Engineer: A methionine on one of the target's strands lies against a cluster of hydrophobic binder side chains. The target is an RNase H type-1 domain-containing protein from Araneoidea, possibly just one domain of it, and the binder is a 68-residue minibinder.

Target sequence: MLYLSTLYLYGISTSLPFTNSEITSNKKVTLHGFSDASEAAYACVVYAVHRNRETTKVAMLGGKSKVAPLKPICIPRLELNGALLLARFFVTLCNCLKGHVINIYAWTDSQVVLSWLSSPPRNWKPFVANRTSEILDIIHCKQ

Starting binder: EGYSIKFKRDGDILAIAFYDPDGNFLEIVLDLDKVEAKIVKASDPLKDIRAKLYKNKDGEPELDFWRQ

How are mutations to this binder judged?

Analyst: Structures and binding changes alike are computed, with a structure prediction model rating each interface, and nothing is measured at the bench. Each round is compared with the parent, the best design up to that point.

Engineer: Binder F18, in strand 2, rests against target V45. What does F18Y do?

Analyst: It scores below the parent and is dropped. The tyrosine still meets V45, and binder I5 gains a contact with target C44, so lost contacts are not the explanation. The added hydroxyl may be poorly accommodated in these hydrophobic surroundings.

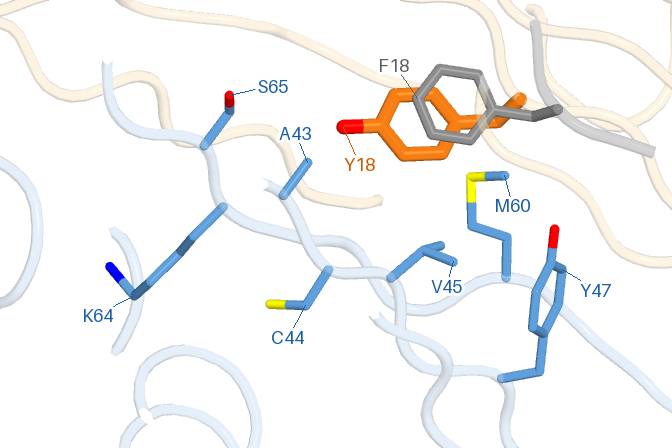
F18Y, with the old side chain in gray, the new one in orange, and target residues including V45, Y47 and M60 in blue. Each close-up shows one of several predicted models, with close polar atoms joined by dashes; a bond that most other predictions lack is treated as absent in the text.

Engineer: Next door, binder A17 has no consistent contact with the target. What about A17V?

Analyst: Predicted binding is essentially unchanged, so alanine stays. Valine finds no partner on the target either. Elsewhere, the salt bridge from binder E62 to target K64 disappears at no evident cost.

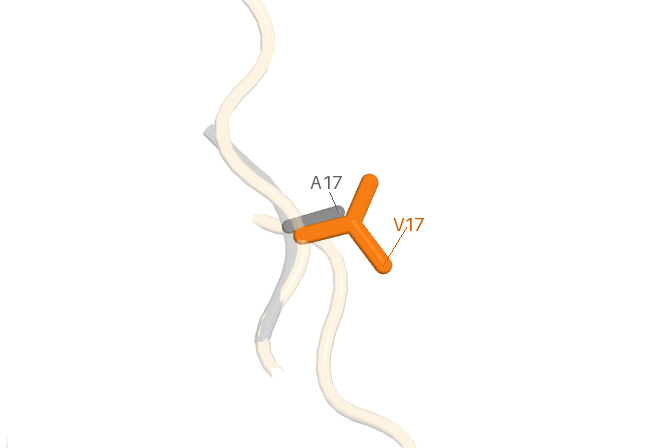
A17V, with no target residue near enough to draw.

Engineer: K57S shortens a loop lysine that makes no lasting contact with the target. How does it fare?

Analyst: It comes out level in the prediction and is not kept. Serine also stays off the interface, so the lost charge probably matters little there.

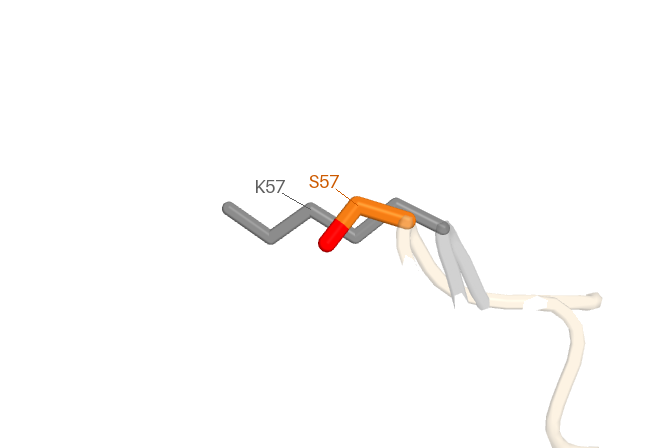
K57S, with no target residue within drawing range.

Engineer: Binder I5, in strand 1, lies across target S35, D36, A43 and V45. What happens with I5H?

Analyst: Predicted affinity decreases sharply, and isoleucine stays. Histidine touches D36 and hydrogen bonds to it, but loses S35, A43 and V45. The new polar bond seems a poor trade for a branched hydrocarbon fitted against alanine and valine.

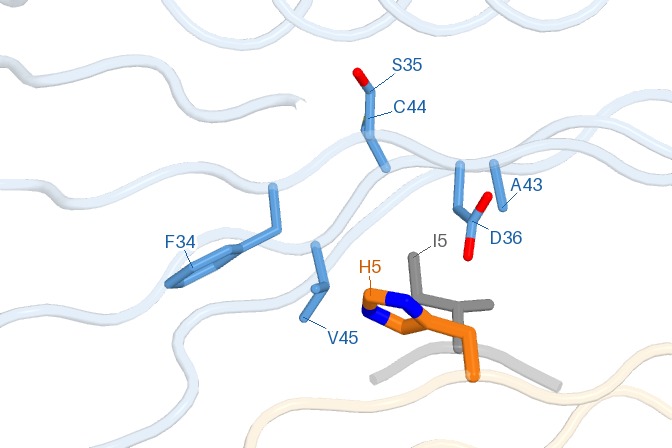
I5H beside target F34, S35, D36, A43, C44 and V45.

Engineer: In strand 6, binder L63 leans on target S65, and their backbones share a hydrogen bond. What does L63G give?

Analyst: It falls far behind the parent in the prediction and is discarded. The backbone bond survives, but the packing against S65 is gone. Glycine has no side chain to cover that surface, and its flexibility may also destabilize the strand.

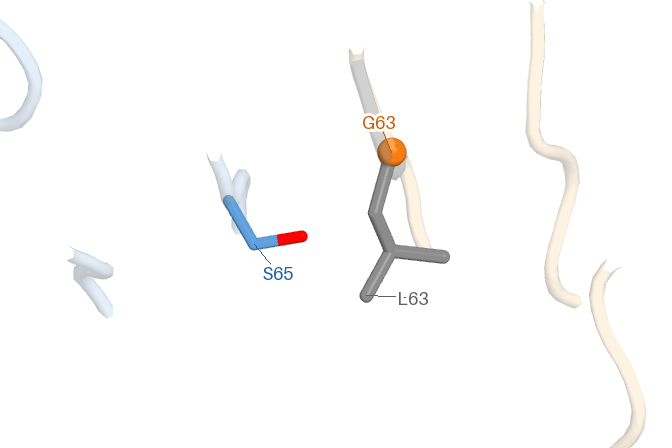
L63G next to target S65.

Engineer: Binder I16, in strand 2, only grazes target S65. And I16K?

Analyst: Predicted binding is greatly reduced, so the parent stands. The variant cannot be placed reliably on the target, which leaves no contacts to interpret. One possibility is that lysine brings a charge into a hydrophobic region that supports the binding face.

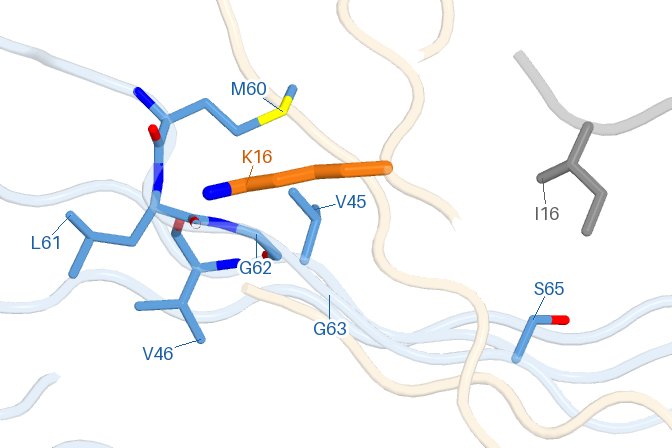
I16K overlaid on the parent's pose, near target residues including V45, M60 and S65.

Engineer: K38E reverses a charge in strand 4, where the lysine has no regular partner on the target. Does that register?

Analyst: It scores about the same as the parent and is left out. Glutamate does not engage the target either, which suggests the interface is indifferent to this charge.

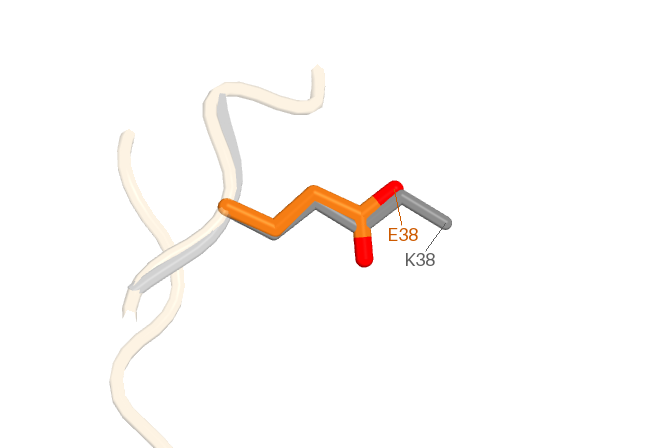
K38E, with the parent overlaid on the new pose and no target residue close enough to show.

Engineer: At the binder's N terminus, E1 just brushes target M1. What comes of E1Y?

Analyst: Predicted affinity increases, and this variant becomes the parent. The tyrosine makes only a glancing contact with target D109, so the contacts do not really explain the gain. Removing a negative charge near that aspartate could contribute.

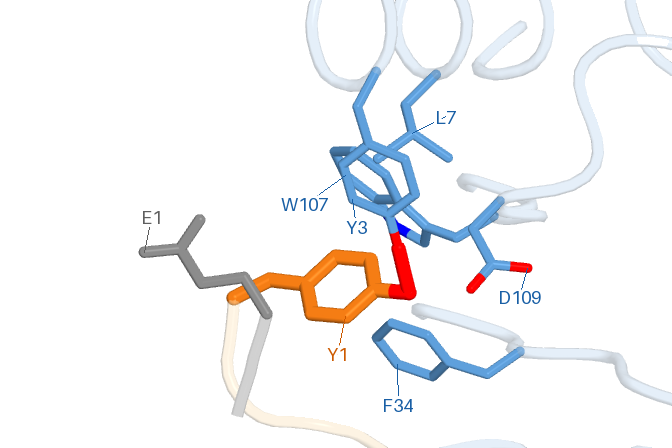
E1Y with target Y3, L7, F34, W107 and D109.

Engineer: Binder R9, in strand 1, sits against target A40. How does R9E compare?

Analyst: Predicted affinity holds about steady, and arginine is retained. Glutamate meets A40 too. An alanine offers no charge to pair with, so the hydrocarbon stem of either side chain probably suffices.

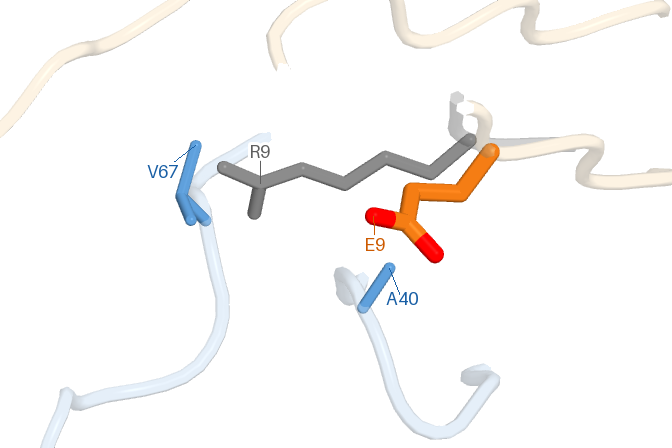
R9E near target A40 and V67.

Engineer: Binder E62, in strand 6, lies along target K66. E62D keeps the charge and removes a methylene. What is the result?

Analyst: It scores far below the parent and is rejected. No dependable pose emerges, so the cause is uncertain. Aspartate has less reach toward the nearby target lysines and generally suits strands less well than glutamate, and either could matter.

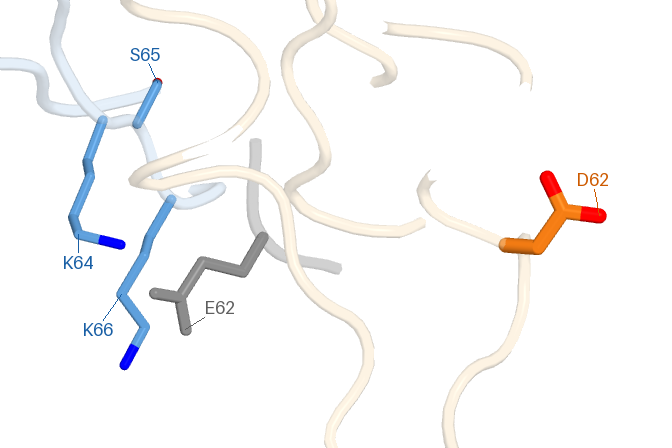
E62D superimposed on the parent's pose, with target K64, S65 and K66.

Engineer: On the same strand, binder F65 covers target V45, G62, G63 and that methionine, M60, with a backbone hydrogen bond to G63. What about F65N?

Analyst: Predicted binding is reduced, so phenylalanine remains. Asparagine keeps the bond and contact with G63 but gives up V45, M60 and G62. Binder Y1 now reaches target W107, and binder F18 reaches target M60, apparently without making up for the hydrophobic surface that the ring covers in the parent.

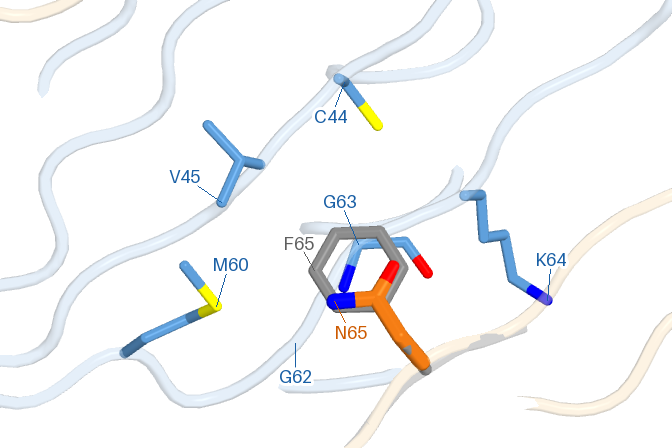
F65N among target C44, V45, M60, G62, G63 and K64.

Engineer: Back at binder I5, which spans target S35, D36, A43 and V45, what does I5N do?

Analyst: It comes out behind in the prediction and is set aside. Like histidine, asparagine hydrogen bonds to D36 and stays against it while losing the others. Polar residues of different sizes show the same pattern, which points to the importance of hydrophobic packing here.

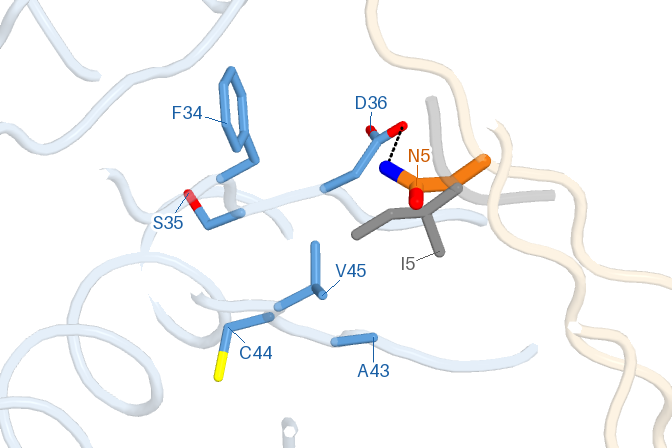
I5N with target residues including S35, D36, A43 and V45.

Engineer: Binder Y19, in strand 2, has only marginal contact with target Y47. How does Y19F turn out?

Analyst: There is no appreciable change in predicted binding, and tyrosine stays. Phenylalanine skims Y47 in the same way, so the hydroxyl appears to contribute little.

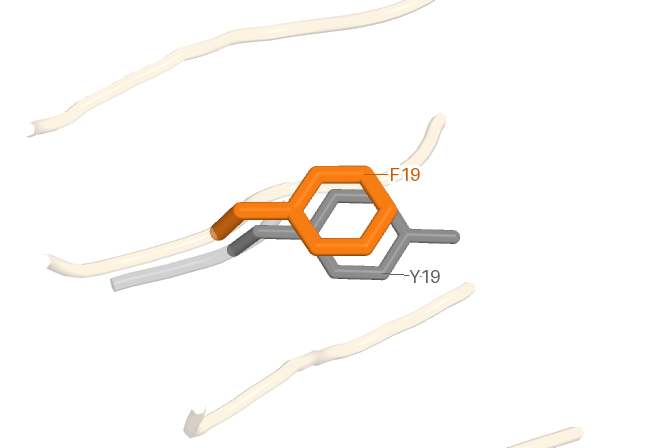
Y19F, with no target residue near enough to appear.

Engineer: Binder G2, in the N-terminal loop, has no stable contact with the target. What follows from G2S?

Analyst: It scores above the parent and is carried forward along with E1Y. Serine settles against target M1 and hydrogen bonds to its backbone. That may tether the loop, and replacing glycine could also make it less floppy.

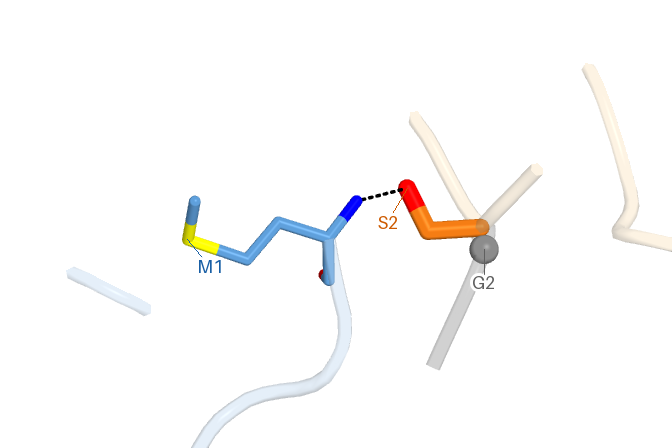
G2S beside target M1.

Engineer: In that same loop, binder Y3 nestles against target F34 and Y47. And Y3L?

Analyst: Predicted affinity decreases steeply, so tyrosine is kept. Leucine still touches both aromatic residues, but binder I5 loses target A43, C44 and V45. The tyrosine probably helps hold the start of strand 1 in position, which leucine seems unable to do despite being hydrophobic.

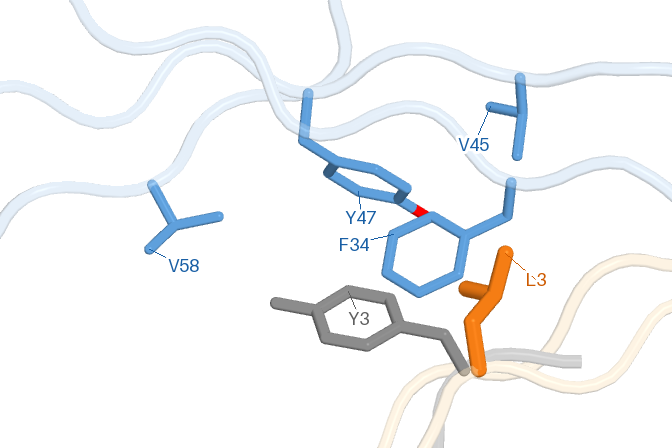
Y3L with target F34, V45, Y47 and V58.

Engineer: Binder L46 reaches from a loop to target M60. What does L46N change?

Analyst: It roughly ties with the parent in the prediction and is not adopted. Asparagine keeps only a faint contact with M60, and the salt bridge between binder E62 and target K64 is lost. The other binder residues around the methionine may cover it well enough.

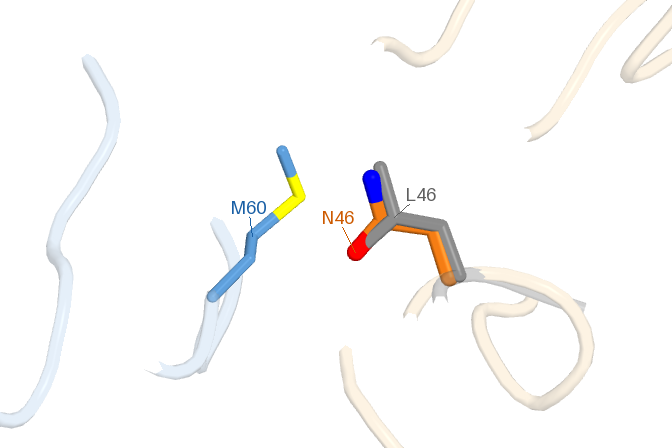
L46N next to target M60.

Engineer: Which design is best overall?

Analyst: The one carrying E1Y+G2S. It scores far above the starting design, and its interface is predicted with confidence.

Final binder: YSYSIKFKRDGDILAIAFYDPDGNFLEIVLDLDKVEAKIVKASDPLKDIRAKLYKNKDGEPELDFWRQ

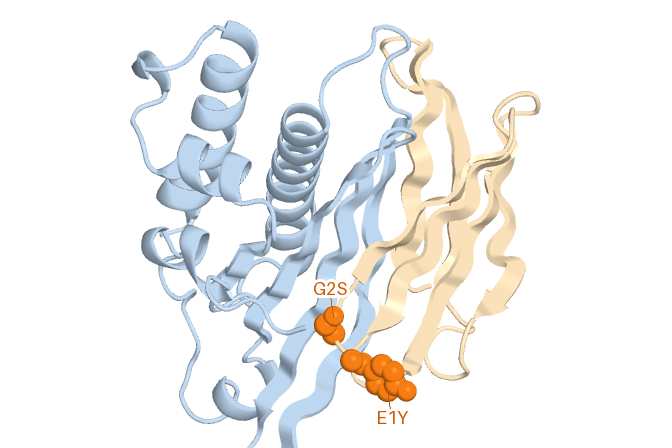
The final complex, with the target in pale blue, the binder in pale orange and the E1Y+G2S side chains as orange spheres.

Engineer: So what does this target want from a binder?

Analyst: The predictions favor a paired strand backed by hydrophobic side chains. Binder L63, F65 and R67 form backbone hydrogen bonds with target S65, G63 and L61, respectively. Those bonds alone seem insufficient: the binder does better in the predictions with leucine at 63, an aromatic ring at 65 over target V45 and M60, and glutamate rather than aspartate at 62, beside target K66.

Across the site, they favor a branched hydrophobic residue at binder position 5, against target A43 and V45, and tyrosine at position 3, against target F34 and Y47. Binder F7 also lies over a broad stretch of the target, though no mutation tests it. At the N terminus, tyrosine is preferred at position 1, for unclear reasons, and serine at position 2, where it bonds to the target's backbone.

The substitutions tried at binder positions 9, 17, 19, 38, 46 and 57 make little predicted difference. The predictions argue against lysine at 16, an added hydroxyl at 18, glycine at 63, and polar replacements at 5 or 65, even where a hydrogen bond is kept or gained.